Editing a minibinder against a VanZ-like protein

The target is a VanZ-like domain-containing protein from Pseudomonadota.

Target sequence: MNQTRFNNYWQAAGWLGVGLIAYLSLTPAPPQINIENGDKFGHLAAYGLVTLWFAQLYTGLRQRILLAVGMVVLGIAMEYAQRATGYRTFDIADMIADGLGVAIGLLAAPPRLPNLLSWAEKRITRIF

Starting binder: DDDDDDDDADTLINKILLLIFYYFFKYQILSFVPAAGIGGEEAEKIETFLEKLEQFIFILIAD

A model of the two together, with the target as the first chain:
Amino acid sequence: MNQTRFNNYWQAAGWLGVGLIAYLSLTPAPPQINIENGDKFGHLAAYGLVTLWFAQLYTGLRQRILLAVGMVVLGIAMEYAQRATGYRTFDIADMIADGLGVAIGLLAAPPRLPNLLSWAEKRITRIF
Amino acid sequence: DDDDDDDDADTLINKILLLIFYYFFKYQILSFVPAAGIGGEEAEKIETFLEKLEQFIFILIAD
Repeated sequence: MNQTRFNNYWQAAGWLGVGLIAYLSLTPAPPQINIENGDKFGHLAAYGLVTLWFAQLYTGLRQRILLAVGMVVLGIAMEYAQRATGYRTFDIADMIADGLGVAIGLLAAPPRLPNLLSWAEKRITRIF
Repeated sequence: DDDDDDDDADTLINKILLLIFYYFFKYQILSFVPAAGIGGEEAEKIETFLEKLEQFIFILIAD
């Protein structure tokens, strides 16, 4: 799988996702989802989708183990940082949702589902 | 033919995944803009970028 042509763009998008997780975790004005348990769904979706995004780029076993550890550590770090702020609450359920998101993202990763970024790169190259 | 269905299923899955990533990314950005106190011209530039990105995404999906 050749990803060197667009690799910088895909990496930048993934790291933007991590940055958005960190910023929105620590903001005093977090987004509100108008459904019950929407905050847990937001945690699950955010960590799951960012993990899945990077899993498109990192397909080796060691790489995916490091990805999972990094994302889980991020979730734990963000929750403790939220506690330190004084204006956000510490909630173990949020860390559990983060971990479930990481697990689901890795389960959905190639080859179980097709590689989105390889597919997108082929279509971009064909069209442009 | 049934052999072609696997490639079509992968294409459908990738189209769905691309839309999921895009709309979640859009939600995150639109949450970030007011939370960061971004308004006026900068907010309009971000909204314009998202509109262009959406058009680009739909070109990829439509093909």

Every structure and binding effect described here is computed, and none is measured.

1. What happens if binder Asn14 goes to Leu and Ser31 to Gln? Both sit in the first helix, Asn14 against target Pro114, Leu116 and Trp119, and Ser31 against target Leu24 and Pro31. Prediction: the variant comes out behind the starting design, which remains the current lead. Leu14 keeps the same partners, but Gln31 loses target Leu24. Elsewhere, binder Leu17 gains target Leu52 and binder Ile13 loses target Pro114. The lost packing may outweigh the gain.

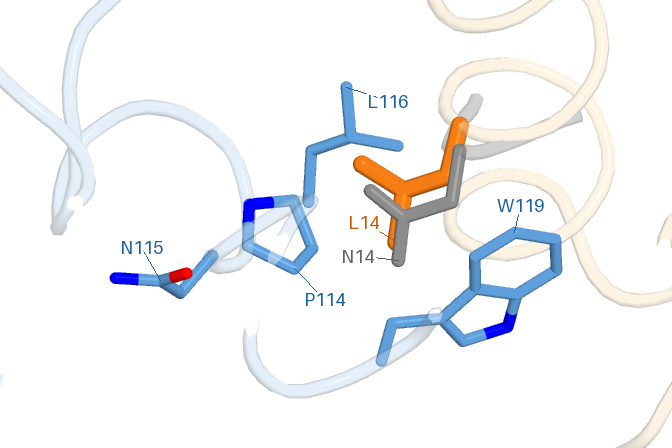
Asn14 to Leu beside target Pro114, Leu116 and Trp119, with the old side chain gray, the new one orange and target residues blue. Only one of the repeated predictions is pictured each time, with dashes for its possible hydrogen bonds; only those that persist from model to model count as bonds in the text.

2. Suppose Asn14 to Leu is paired instead with Thr11 to Val, at a first-helix position touching target Trp119? Prediction: the calculation strongly disfavors the pair and cannot place the binder reliably. Both edits remove polar groups, so extra hydrophobicity may not be what this patch needs.

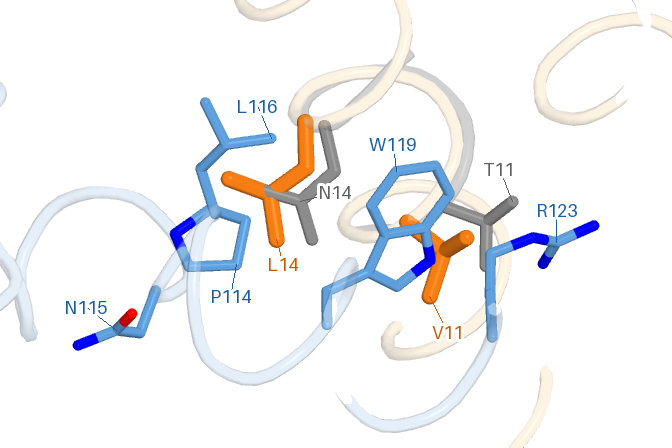
Asn14 to Leu and Thr11 to Val, overlaid on the earlier pose near target Pro114, Leu116 and Trp119.

3. How do the beta-branched edits Asn14 to Val, Phe24 to Ile, Ala36 to Val and Leu60 to Ile fare? Binder Phe24 lies against target Ala45, Ala46 and Leu49, Ala36 makes a backbone hydrogen bond to target Tyr23, and Leu60, in the second helix, meets target Arg123 and Ile124. Prediction: computed binding is much weaker. No trustworthy complex emerges, and no single edit can be blamed.

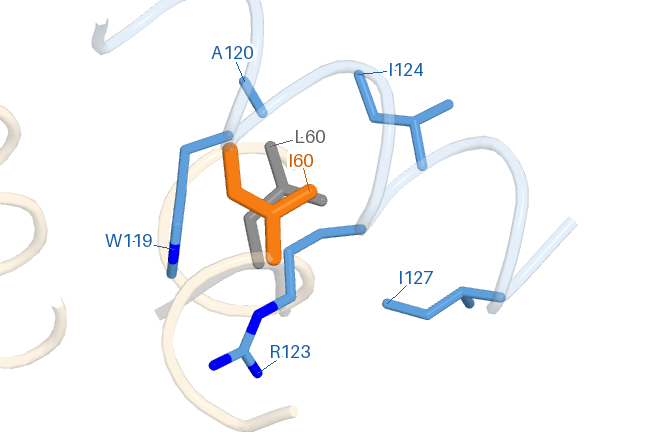
Leu60 to Ile near target Trp119, Arg123 and Ile124.

4. What about Lys15 to Leu with Phe24 to Tyr? Binder Lys15 rests on target Trp119, close to the like charge of target Arg123, while Phe24 covers a nonpolar patch. Prediction: this round falls far behind, with the binder's position uncertain. Burying a tyrosine hydroxyl might cost more than easing the charge repulsion returns.

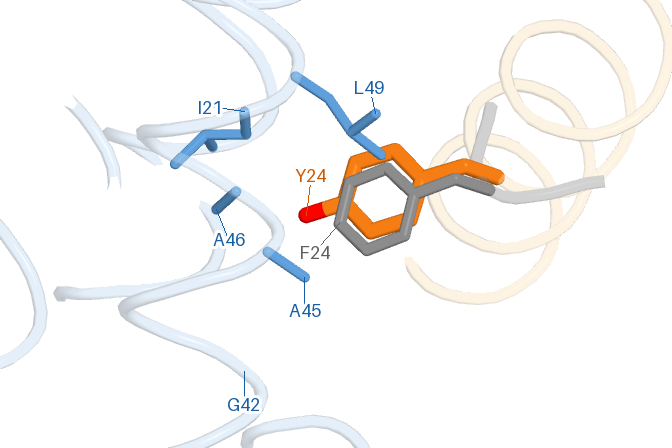
Phe24 to Tyr beside target Ala45, Ala46 and Leu49.

5. What follows from Asn14 to Asp, Gln28 to Asn, Ile29 to Leu and Leu60 to Val? In the binder's first helix, Gln28 touches target Leu24 and Ile29 touches target Leu20. Prediction: the set is heavily disfavored, leaving no dependable contacts to inspect. Each replacement resembles the original, but small changes in charge, reach and branching may add up.

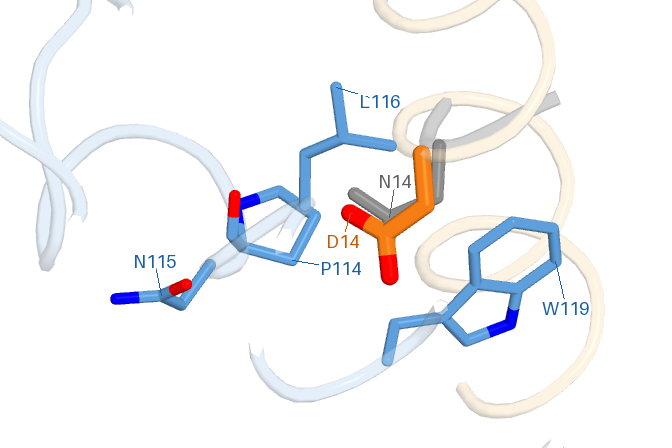
Asn14 to Asp, superimposed on the earlier pose by target Pro114, Leu116 and Trp119.

6. What if Phe21 goes to His and Gln28 to Leu? Binder Phe21, midway along the first helix, nestles among target Leu49, Leu52, Trp53 and Leu116, and Gln28 meets target Leu24. Prediction: computed binding is about unchanged, so neither edit is kept. His21 gives up target Leu116 but hydrogen bonds to the backbone of target Leu49. Leu28 picks up target Leu20 as binder Ile29 loses it, so the trades may cancel.

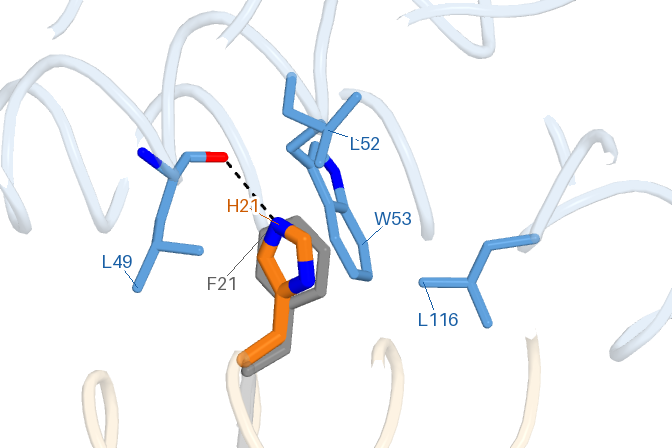
Phe21 to His among target Leu49, Leu52, Trp53 and Leu116.

7. How does the binder respond to Asn14 to Tyr, Leu18 to Phe, Phe21 to Val and Leu60 to Ile? The first three positions all touch target Leu116. Prediction: the variant trails by a wide margin and has no convincing placement. Two new rings could crowd that leucine, while valine could leave the space at binder position 21 underfilled.

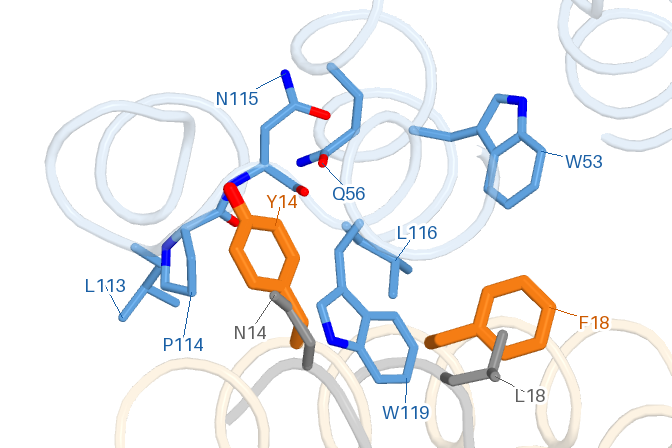
Asn14 to Tyr and Leu18 to Phe, laid over the earlier pose near target Trp53, Leu116 and Trp119.

8. Where do Phe24 to Tyr, Ala36 to Leu, Leu60 to Tyr and Asp63 to Arg take the design? The binder's terminal Asp63 forms salt bridges with target Arg123 and Arg126. Prediction: expected binding is far weaker, and the geometry is unresolved. Setting a positive charge beside two arginines is one plausible cause, though the other three edits also add bulk at the interface.

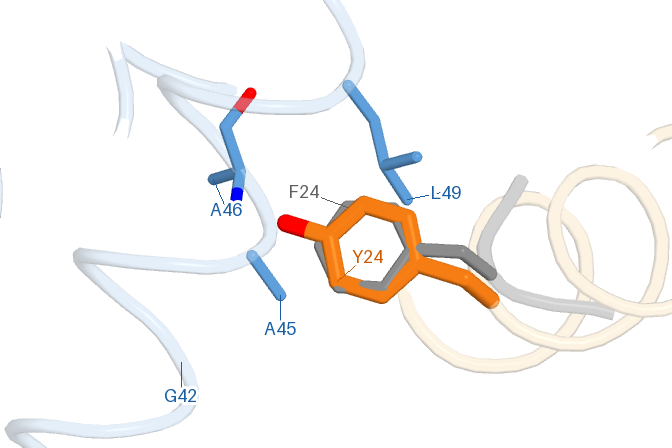
Phe24 to Tyr, overlaid on the earlier pose beside target Ala45, Ala46 and Leu49.

9. What comes of Asn14 to Arg with Leu17 to Phe? Binder Leu17, one turn from Asn14, only grazes target Leu52, Leu113, Pro114 and Leu116. Prediction: the calculation puts this pair far behind and settles on no reliable arrangement. Light contact may not mean there is room for larger side chains.

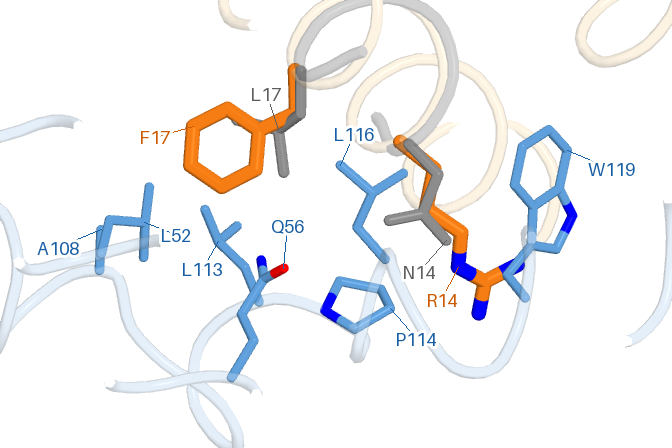
Asn14 to Arg and Leu17 to Phe near target Leu52, Leu113, Pro114 and Leu116.

10. And Phe21 to His together with Phe56 to Leu, Ile57 to Val and Leu60 to Ile? In the binder's second helix, Phe56 touches target Ile124 and Phe128, Ile57 has no consistent partner, and Leu60 meets target Arg123 and Ile124. Prediction: the variant comes out ahead, and all four edits pass into the current lead. His21 again bonds to the backbone of target Leu49, and Ile60 adds target Trp119. Leu56 retains only target Phe128, and binder Asp63 loses its hydrogen bond and salt bridge to target Arg123. The new bond and packing may outweigh these losses, but no edit is tested alone.

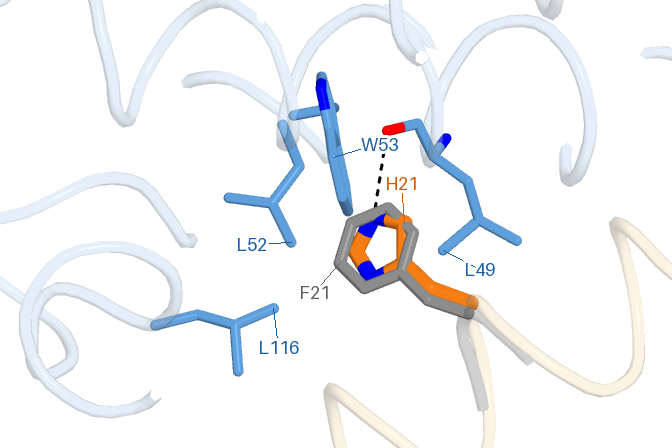
Phe21 to His with target Leu49, Leu52, Trp53 and Leu116.

11. What do Gln28 to Arg and Ile60 to Ala do to the current lead? Binder Gln28 now touches target Leu20 and Leu24, while Ile60 spans target Trp119, Arg123 and Ile124. Prediction: modelled binding weakens sharply, without a credible bound structure. Alanine probably sacrifices packing, and arginine would bring charge to a nonpolar surface.

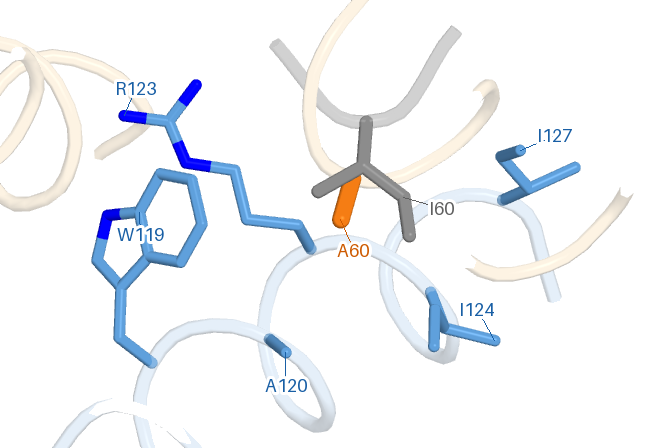
Ile60 to Ala beside target Trp119, Arg123 and Ile124.

12. Would Asn14 to Met with His21 to Leu help or hurt? These polar binder residues face largely hydrophobic patches, around target Leu116 and Leu49 respectively. Prediction: the pair is strongly disfavored, and how it docks is unclear. A leucine side chain cannot supply histidine's hydrogen bond, but neither could the original phenylalanine, so the missing ring or the edit at 14 may matter more.

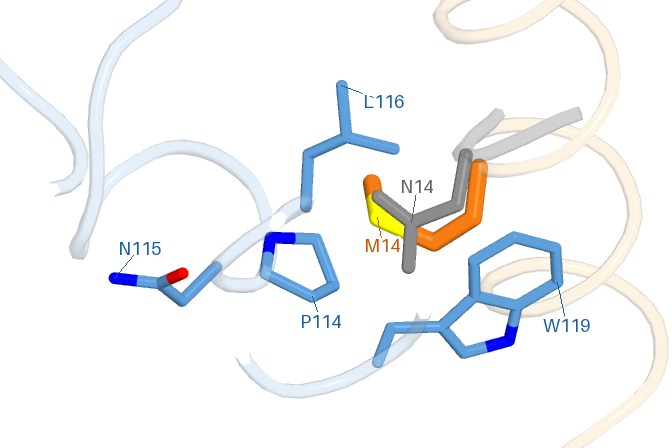
Asn14 to Met near target Pro114, Leu116 and Trp119.

13. What should we expect from Lys15 to Glu, Tyr27 to Leu, Phe32 to Leu and Ile60 to Trp? Along the binder's first helix, Tyr27 leans on target Pro31 and Ile33, and Phe32 on target Leu20 and Tyr23. Prediction: this round lands far behind, with no well-defined complex. Glutamate could attract target Arg123, but losing two rings and enlarging position 60 may overwhelm any benefit.

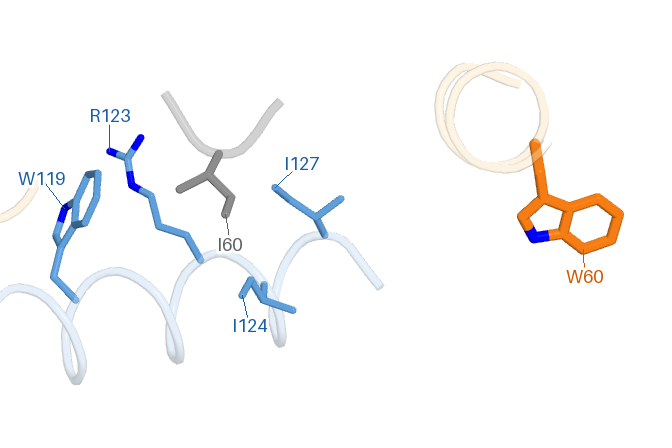
Ile60 to Trp, superimposed on the earlier pose by target Trp119, Arg123 and Ile124.

14. How about Asn14 to Met, Ala35 to Val, Ile59 to Val and Ile61 to Gln? Binder Ala35 makes a backbone hydrogen bond to target Tyr23, Ile59 touches target Ile127, and Ile61 just brushes target Arg123. Prediction: computed binding is much weaker. Met14, Val59 and Gln61 keep the old partners, but Val35 rests against target Tyr23 without the hydrogen bond, and binder Ile13 loses target Pro114. Those losses may contribute, though they hardly explain so large a drop.

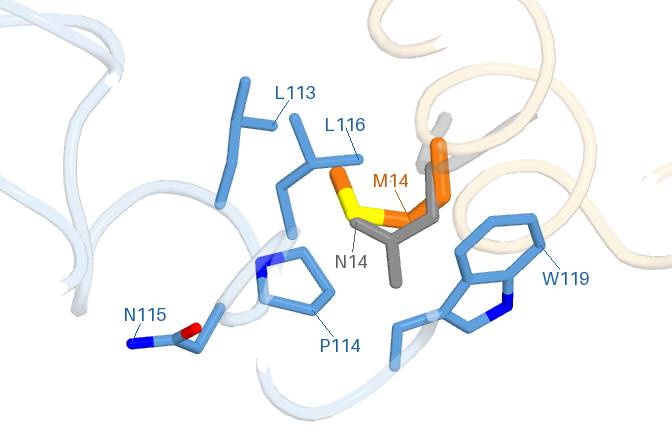
Asn14 to Met beside target Leu113, Pro114, Leu116 and Trp119.

15. What if bulk moves along the first helix, with Ile29 to Ala and Ala35 to Leu? These binder positions meet target Leu20 and Tyr23 respectively. Prediction: the calculation disfavors the exchange. Leu35 preserves the backbone hydrogen bond and adds packing against target Tyr23 and Ala29. However, the binder's new Ala29 scarcely reaches target Leu20, and binder Ser31 loses target Leu24, which probably costs more.

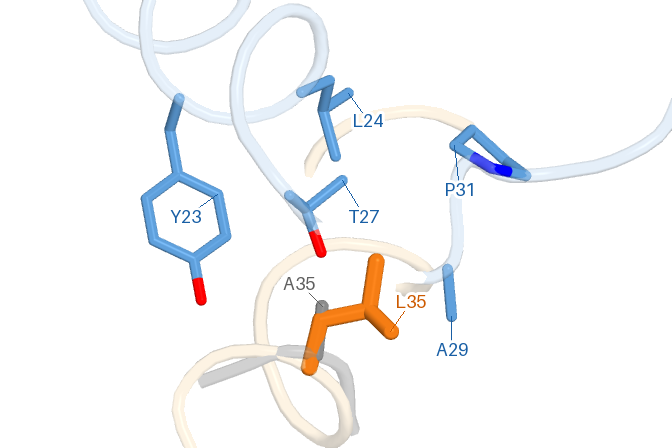
Ala35 to Leu near target Tyr23, Thr27 and Ala29.

16. What is the effect of Asp2 to Pro and Asp6 to Glu? Both lie in the binder's acidic opening loop and have no lasting contact with the target. Prediction: computed binding is stronger, and this variant becomes the current lead. Neither new residue finds a steady partner, so the contacts do not explain the gain.

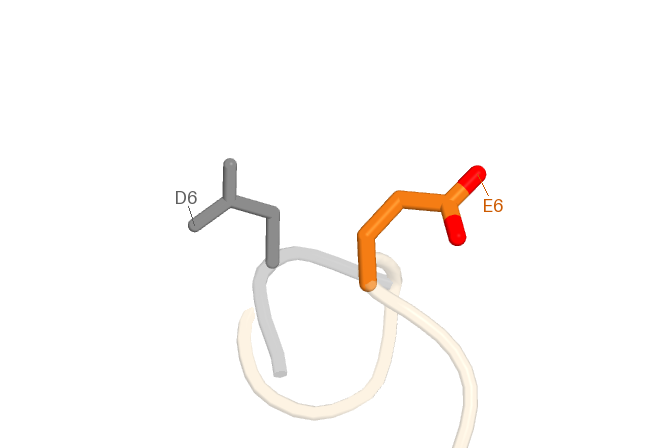
Asp6 to Glu, with no target residue near enough to draw.

The best design overall is that of round 16, far ahead of the start in the prediction and with a confidently modelled interface. It carries Asp2 to Pro, Asp6 to Glu, Phe21 to His, Phe56 to Leu, Ile57 to Val and Leu60 to Ile.

Final binder: DPDDDEDDADTLINKILLLIHYYFFKYQILSFVPAAGIGGEEAEKIETFLEKLEQLVFIIIAD

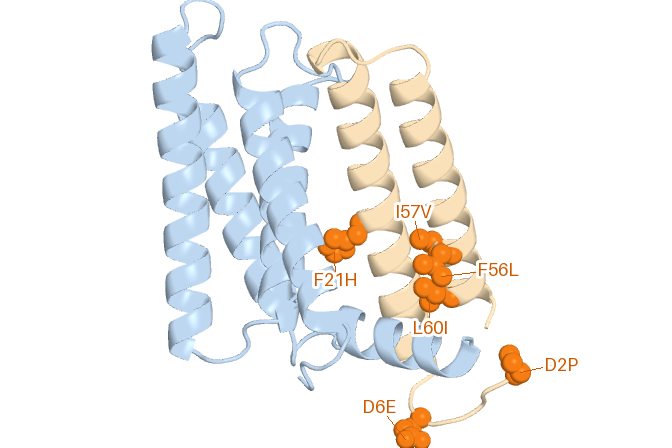
The final complex, with the target pale blue, the binder pale orange and side chains that differ from the start as orange spheres.

What does this target want from a binder? The predictions favor a long, mostly hydrophobic helical face: Ile13, Leu17 and Leu18 along target Leu113 to Leu116, Ile20 and Phe24 at target Leu49, Phe25, Ile29 and Phe32 around target Leu20, and Tyr27 at target Pro31 and Ile33. Position 21 appears to suit a ring, with histidine adding a hydrogen bond, and small alanines at 35 and 36 bond through the backbone to target Tyr23. On the second helix, aliphatic Leu56, Ile59 and Ile60 cover the target's C-terminal stretch, followed by Asp63, which pairs with target Arg126.

The predictions disfavor every variant that replaces binder Asn14 or Phe24, as well as those with alanine, valine or an aromatic ring at 60, or arginine at 28 or 63. Each of those edits comes with others, so these are cautions drawn from combinations, and individual effects remain uncertain.